# Mutations at the interface of a nanobody and a streptococcal SMI1/KNR4 protein

Target, an SMI1/KNR4 family protein from Streptococcus: MEQDIFGFEFPSFYHQFLLEWDEVDPYEIGDSGICLYAKEDLLERNETYQIEVDEPDFFMIGQEGDLAYFIKKNADDCIYENDLGALGSLEMQKVAATVYDFIDKVLEKRL

Starting binder, a 121-residue nanobody (VHH): EVQLVESGGGVVQPGGSLRLSCAASGFSISSALLYWYRQAAGIERELIASILSPLLIKYVKSVKGRFTISRDNSENTMYLQMNSLRAEDTGLYYCATFHYDPDTGKAVEHWGQGTLVTVSS

Computed backbone of the complex, before any changes:
């Protein structure tokens, strides 16, 4: 159970995405520069960027440089965006209804 | 109540075509992940095609180029067009979805009962 490893349960569609992308490498979305982390890297990535300190209600799942993407703990399936330099300062921006909607929007260049 | 009802299976000669339908009720397929699986006798059920988003459509190697998964949101129905059928395509074909249950708000997996496709000379 994700609760035992991550301290919360992942949103349903993100959980499904991780089941379908069962690889050691991050999922690169087309040629966009955006990647979604592999499941085994998630804890280390969140620890490295100190997400629990700055945004304890969120969990980082991907990035493009200093622009990062998140799920919200115990809330919804939405994907959120924030600049890594603005964590704790600026409000998280909802950018997609699910991780699959997010991937689709990135591929269509509608972010 | 959520239902998935497959149809369109039957007996066809090698090289022939069939179109399978999967009619959904109780939820909208427009926001669902959509799948076709098949199961030959004595073999585990295998995923053969999926629509994960309008731009993420996947096929297993053995059907790529011959089968086409599609959907019609206005009919709340997904399809599997099967061309150039071979004896090895014989099996029970299932549709499946991963979607929000309208009563609970949680995403759940549902399966149809299957439709039989027999390819024989």
């Amino acid at each position: 159970m994700e609760q035992d490893i991550f301290g919360f349960e992942f949103p349903s569609f993100y959980h499904q995405f991780l089941l379908e992308w069962d690889e050691v490498d991050p999922y690169e979305i087309g040629d966009s520069g955006i990647c979604l982390y592999a499941k085994e890297d998630l804890l280390e990535r969140n620890e490295t960027y100190q997400i629990e300190v700055d945004e304890p209600d969120f969990f980082m799942i991907g990035q493009e440089g200093d622009l990062a993407y998140f799920i919200k703990k115990n809330a919804d399936d939405c994907i959120y965006e924030n600049d890594l330099g603005a964590l704790g300062s600026l409000e998280m921006q909802k950018v997609a209804a699910t991780v699959y909607d997010f991937i689709d929007k990135v591929l269509e260049k509608r972010l | 109540e959520v239902q998935l009802v497959e149809s369109g299976g039957g007996v066809v000669q090698p090289g022939g075509s069939l179109r399978l339908s999967c009619a959904a009720s109780g939820f909208s397929i427009s926001s669902a992940l959509l799948y076709w699986y098949r199961q030959a006798a004595g073999i585990e059920r295998e995923l053969i095609a999926s629509i994960l988003s309008p731009l993420l459509i996947k096929y297993v190697k053995s059907v790529k180029g011959r089968f086409t998964i599609s959907r019609d949101n206005s009919e709340n129905t997904m399809y599997l067009q099967m061309n150039s059928l071979r004896a090895e395509d014989t099996g029970l074909y299932y549709c499946a979805t991963f979607h929000y249950d309208p009563d609970t708000g949680k995403a759940v997996e549902h399966w149809g009962q299957g439709t039989l496709v027999t390819v024989s000379s």

The site comprises two helical stretches of the target, Ser12 to Glu20 and Tyr100 to Glu108, and nearby loops. In the starting binder, Leu33 of CDR1 rests against target Phe13, Gln16 and Tyr100. CDR2 reaches from target Glu20 to Glu108, and CDR3 gathers around target Phe13. Numbering is sequential along each chain and follows no antibody scheme, and both chains start with a tyrosine at position 100.

All structures and binding effects here are a prediction model's estimates, presumably reasonable but not measured.

## CDR2 and the target helices

The first candidate, L56F, is predicted to bind less strongly than the starting design. Binder Leu56 only grazes target Tyr27 and Ile103. A phenyl ring might reach further, but the variant cannot be placed reliably, so its contacts offer no explanation.

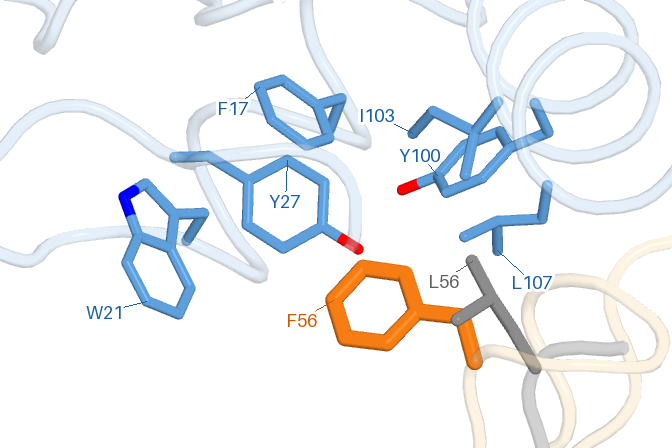
L56F near target Tyr27, Tyr100 and Ile103, with the old side chain in gray, the new one in orange and target residues in blue. These views use one predicted model apiece and draw its polar contacts as dashes; the description keeps to bonds found in a majority of the models.

For L52Y, the model expects binding to fall sharply. Binder Leu52 lies against target Glu20 and Tyr100, and the variant has no dependable binding geometry. The larger ring may be hard to accommodate with the rest of the binder unchanged.

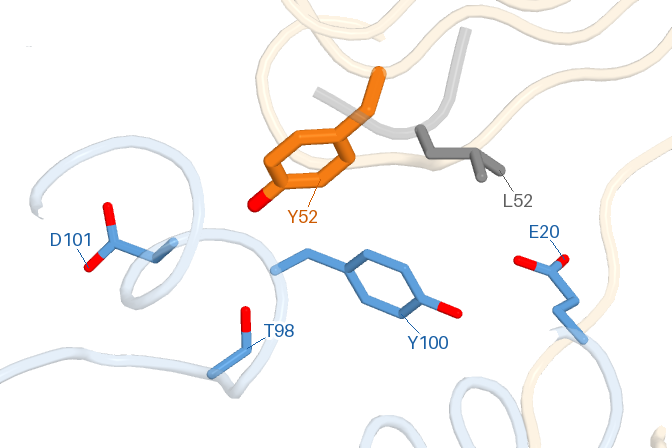
L52Y laid onto the starting pose, beside target Glu20, Tyr100 and Asp101.

Combining S31T, L33Q and F98E renders the binder a much weaker partner in the prediction, with no clear pose. Binder Ser31 only brushes target Phe13, but Leu33 and Phe98 both press on Phe13 and Gln16. An amide and a carboxylate are probably costly to bury there, although the three effects cannot be separated.

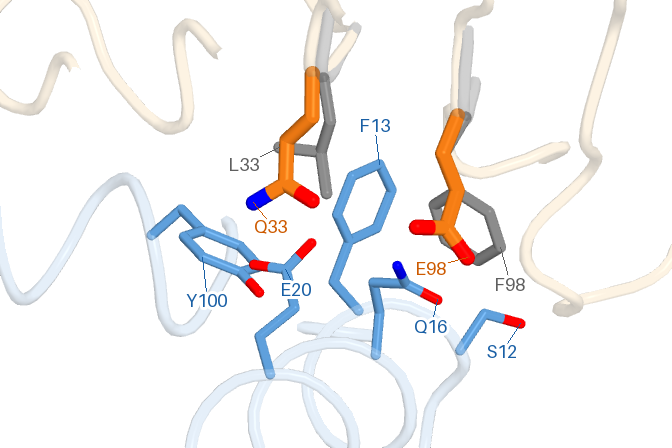
F98E and L33Q superimposed on the starting pose, with target Phe13, Gln16 and Tyr100.

## The loops around target Phe13

Bearing A107P, the binder is expected to bind far less strongly. Its Ala107 in CDR3 touches target Phe13, whereas the proline variant finds no convincing placement. Proline restricts the backbone and removes an amide hydrogen, which may distort the loop.

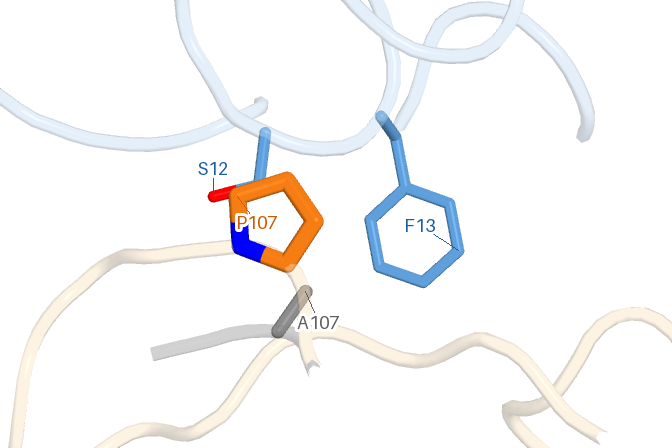
A107P overlaid on the starting pose, next to target Ser12 and Phe13.

Relative to the starting design, L33A with L52H and F98Y is predicted to strongly disfavor complex formation. The original side chains together cover target Ser12, Phe13, Gln16, Glu20 and Tyr100, while the new contacts are uncertain. Shrinking one nonpolar side chain and adding polarity to the others plausibly erodes this packing.

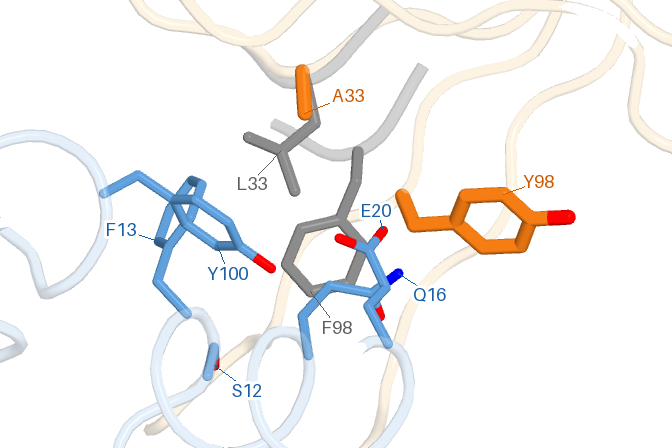
F98Y and L33A laid onto the starting pose, among target Phe13, Gln16 and Tyr100.

## The surface facing target Glu20

The K58L variant seems, in the model, to bind far less strongly than the starting design. Binder Lys58 has no persistent target contact, and the variant has no trustworthy pose, so the contacts leave this loss unexplained.

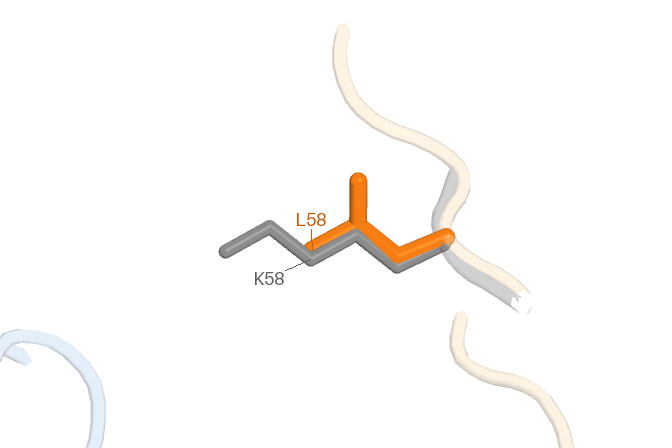
K58L superimposed on the starting pose, with no target residue close enough to draw.

For Y35H, the model expects binding to hold. Binder Tyr35 hydrogen-bonds to target Gln16 and Glu20, while the shorter histidine simply rests against Glu20. A new hydrogen bond from binder Lys58 to the backbone of Glu20 may compensate. The starting design remains the best design so far.

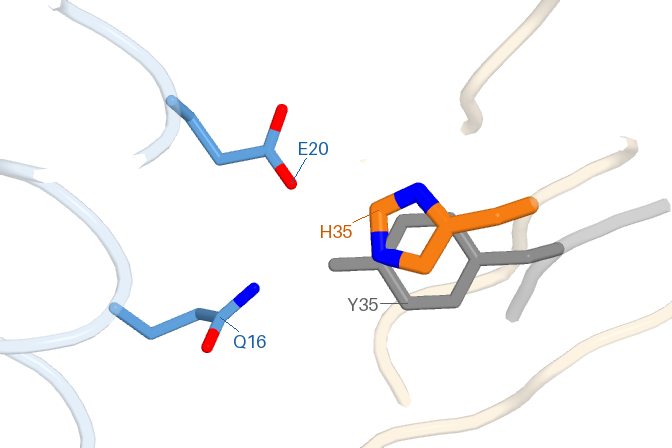
Y35H beside target Gln16 and Glu20.

## CDR2 and CDR3 across the site

Together, P54G, L55G and Y100E render the binder much less potent in predicted binding, and no clear pose emerges. Originally, binder Pro54 skims target Asp104, and Leu55 makes a backbone hydrogen bond to it while contacting Leu107 and Glu108. Binder Tyr100 lies on target Phe13 and hydrogen-bonds to Asp77. The glycines probably loosen CDR2 and strip away packing, and the glutamate may repel Asp77.

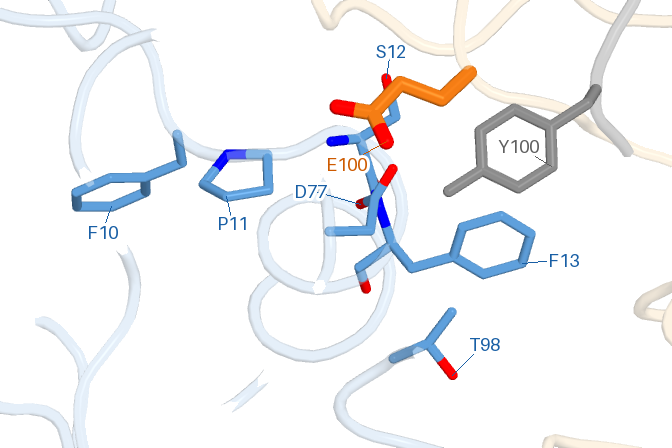
Y100E overlaid on the starting pose, near target Phe13, Asp77 and Thr98.

Bearing L52Y, K58L and Y100L, the binder is predicted to bind more strongly, and this candidate becomes the best design so far. The pose shifts. Where binder Leu52 met target Glu20 and Tyr100, Tyr52 lies along Tyr100, Asp101 and Asp104. Binder Leu58 reaches target Phe17, Glu20 and Tyr27, and Leu100 keeps the Phe13 contact without the hydrogen bond to Asp77. Binder Tyr35 trades its hydrogen bonds for packing against target Gln16, while framework Leu47 meets target Leu19 and Glu20.

L52Y and K58L each cause a large predicted loss alone, so their value depends on context. They may fit only in the shifted pose, but no single mutation can be credited for the shift. All three are carried forward.

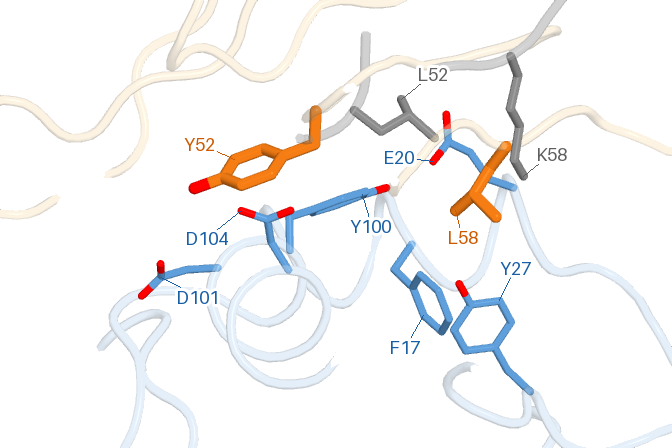
L52Y and K58L with target Phe17, Glu20, Tyr27, Tyr100, Asp101 and Asp104.

Relative to this new design, L33I with Y52P and F98H seems to strongly disfavor the modelled complex, leaving no reliable pose. Binder Leu33 and Phe98 share target Phe13, and Tyr52 covers the helix at target Tyr100. Altered branching, a constrained backbone and a more polar ring could each disturb that fit.

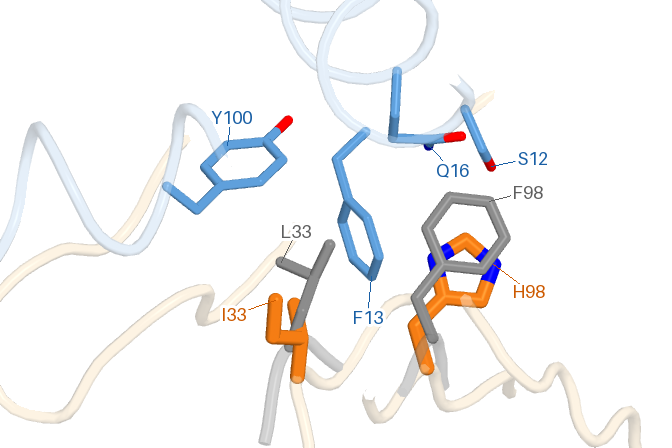
L33I and F98H near target Phe13, Gln16 and Tyr100.

## The CDR2 tip and the CDR3 flank

In the current background, the L56F variant is predicted to bind far less strongly than the best design so far. Binder Leu56 now sits against target Tyr100 and Ile103, and phenylalanine keeps both and adds Leu107. However, binder Leu47 loses target Leu19, and Leu55 loses target Leu111. The extra bulk may unsettle the wider interface, though the contacts do not clearly account for so large a loss.

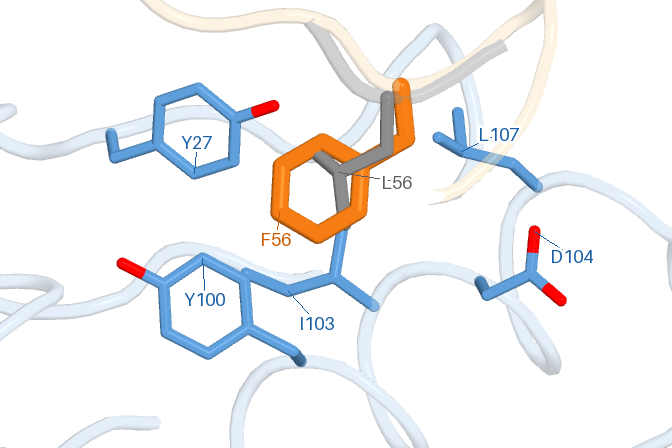
L56F among target Tyr100, Ile103 and Leu107.

For H99L, the model expects binding to stay about level. Binder His99 makes only glancing contact with target Phe13, and leucine makes no lasting contact, suggesting that this side chain contributes little. Binder Leu55 again loses target Leu111, here without evident cost. The mutation is not kept.

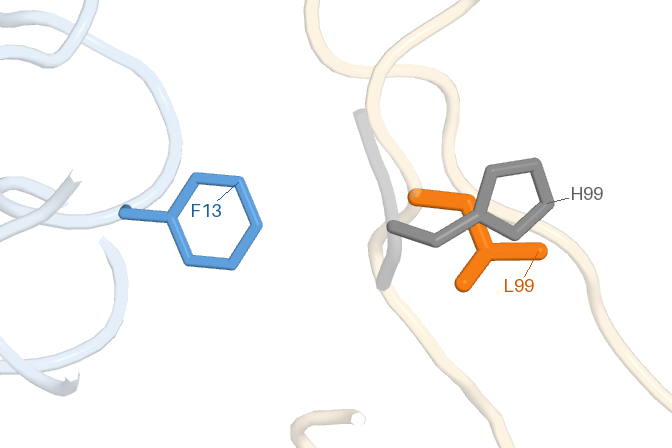
H99L beside target Phe13.

L100I renders the binder neither more nor less potent in the prediction. Both isomers lie against target Phe13, presumably offering it similar nonpolar surface, and binder Leu100 stays.

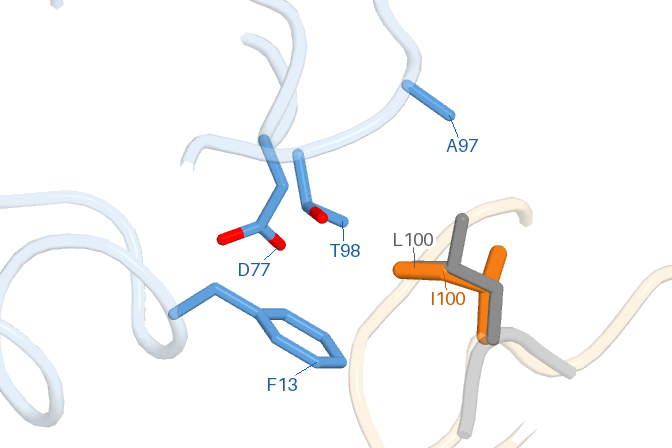
L100I with target Phe13, Asp77, Ala97 and Thr98.

Bearing L55V, L56W and L58I, the binder is computed to bind much less strongly. Its Trp56 adds target Phe17 and Tyr27 to the leucine's contacts and hydrogen-bonds to Glu20. Its neighbors retreat, however: Val55 keeps target Leu107 but loses Glu108 and Leu111, and Ile58 gives up Phe17 and Tyr27 and scarcely reaches Glu20. One large ring apparently does not replace packing spread along the loop, although no mutation is isolated here.

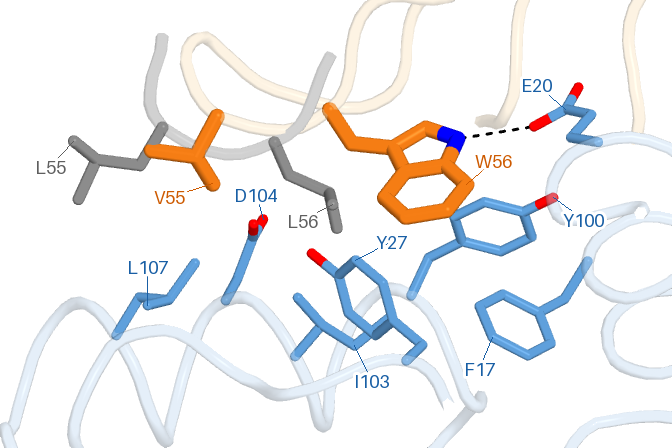
L56W and L55V among target Phe17, Glu20, Tyr27, Ile103 and Leu107.

## CDR3 against target Ser12, Phe13 and Gln16

Relative to the best design so far, F98L is predicted to strongly favor complex formation, and it is carried forward. Binder Phe98 contacts target Phe13 and Gln16, and Leu98 holds both while adding Ser12. Binder Leu33 moves from Phe13 to Gln16, while Leu47 and Leu58 release target Leu19 and Phe17, respectively. A smaller, more flexible side chain that is still nonpolar probably fits this helix more closely than the flat ring does.

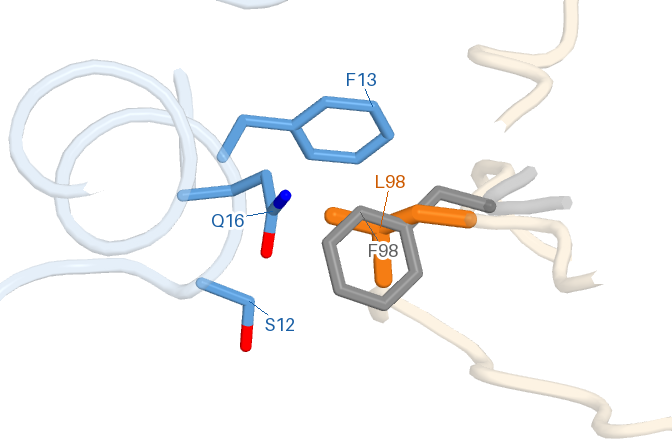
F98L against target Ser12, Phe13 and Gln16.

## The region between target Glu20 and Tyr100

The S50R variant seems, in the model, to bind about as strongly as the best design so far. The hydrogen bond from binder Ser50 to target Glu20 becomes a salt bridge, and binder Tyr35 gains a hydrogen bond to target Gln16. Meanwhile, binder Leu47 loses Glu20 and Leu56 loses target Tyr100. Lost packing and the cost of desolvating charges may cancel the gains, and Ser50 is retained.

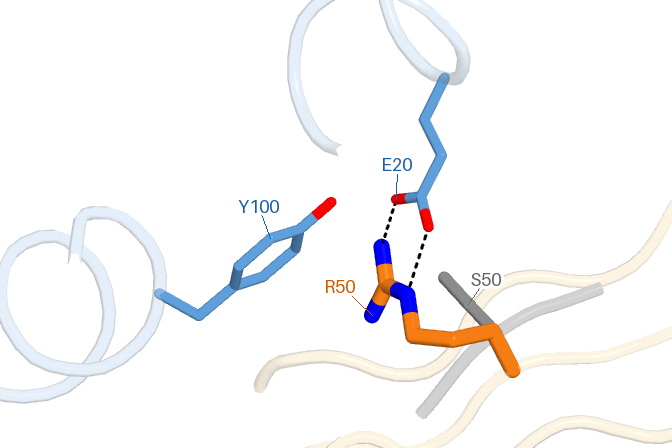
S50R beside target Glu20 and Tyr100.

For Y52I with L55G and L98F, the model expects binding to fall steeply, and the pose is uncertain. Binder Tyr52 and Leu55 cover the target helix from Tyr100 to Glu108, and both replacements offer it less surface. L98F also reverses a favorable mutation at target Ser12, Phe13 and Gln16, so all three may contribute.

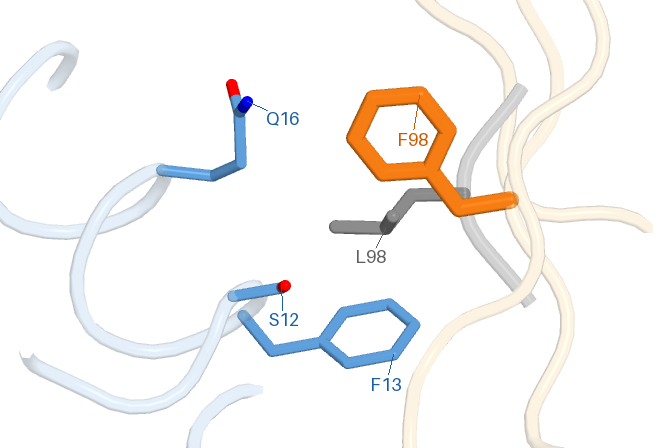
L98F laid onto the earlier design's pose, with target Ser12, Phe13 and Gln16.

Y52L alone renders the binder far less potent in predicted binding. Leucine returns to target Glu20 and Tyr100, abandoning the tyrosine's contacts with Asp101 and Asp104, and binder Leu56 loses target Ile103. In this background, the ring's reach along the helix appears important.

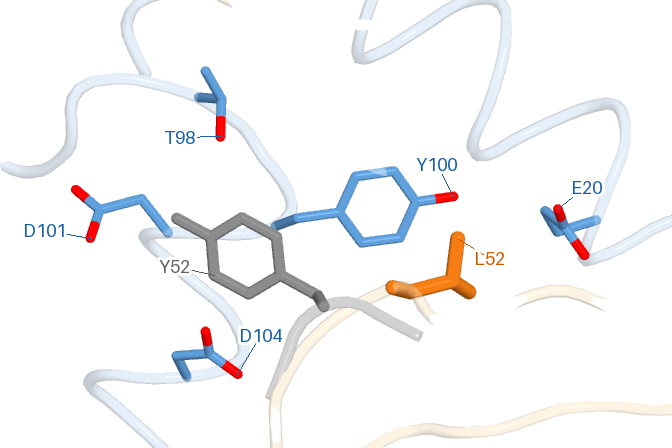
Y52L with target Glu20, Tyr100, Asp101 and Asp104.

## The interface as a whole

The best design overall carries L52Y, K58L, F98L and Y100L. It has a confidently modelled interface and is predicted to bind far more strongly than the starting design.

Final sequence: EVQLVESGGGVVQPGGSLRLSCAASGFSISSALLYWYRQAAGIERELIASIYSPLLILYVKSVKGRFTISRDNSENTMYLQMNSLRAEDTGLYYCATLHLDPDTGKAVEHWGQGTLVTVSS

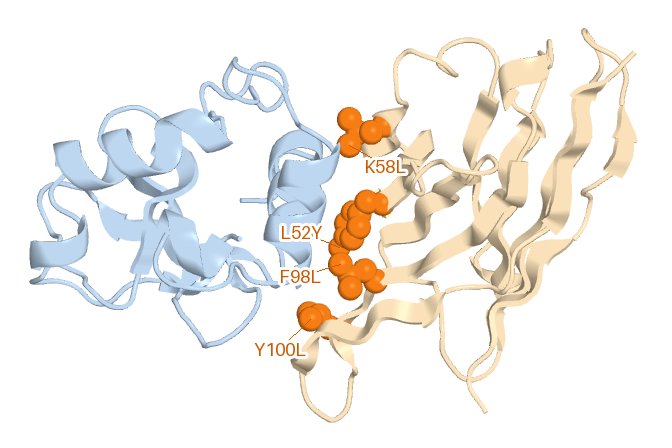
The final complex, with the target in pale blue, the binder in pale orange and side chains that differ from the start as orange spheres.

The predictions favor a largely nonpolar surface spanning both helices. Around target Ser12, Phe13 and Gln16, they prefer leucine to phenylalanine at binder position 98, supported by Leu33, Ala107 and either leucine or isoleucine at 100. Along target Tyr100 to Glu108, they favor leucines at binder positions 55 and 56 and tyrosine at 52. That tyrosine is favored only in designs that also carry Leu58 and Leu100, so these mutations are best treated as a set.

Binder Ser50 and Ser53 supply hydrogen bonds to target Glu20 and Asp104, respectively, and a salt bridge from position 50 brings no predicted advantage. The predictions argue against aromatic bulk at binder position 56 and proline at 107. On the weaker evidence of combined mutations, they also disfavor polar side chains at 33 and 98, proline at 52, and glycines at 54 and 55.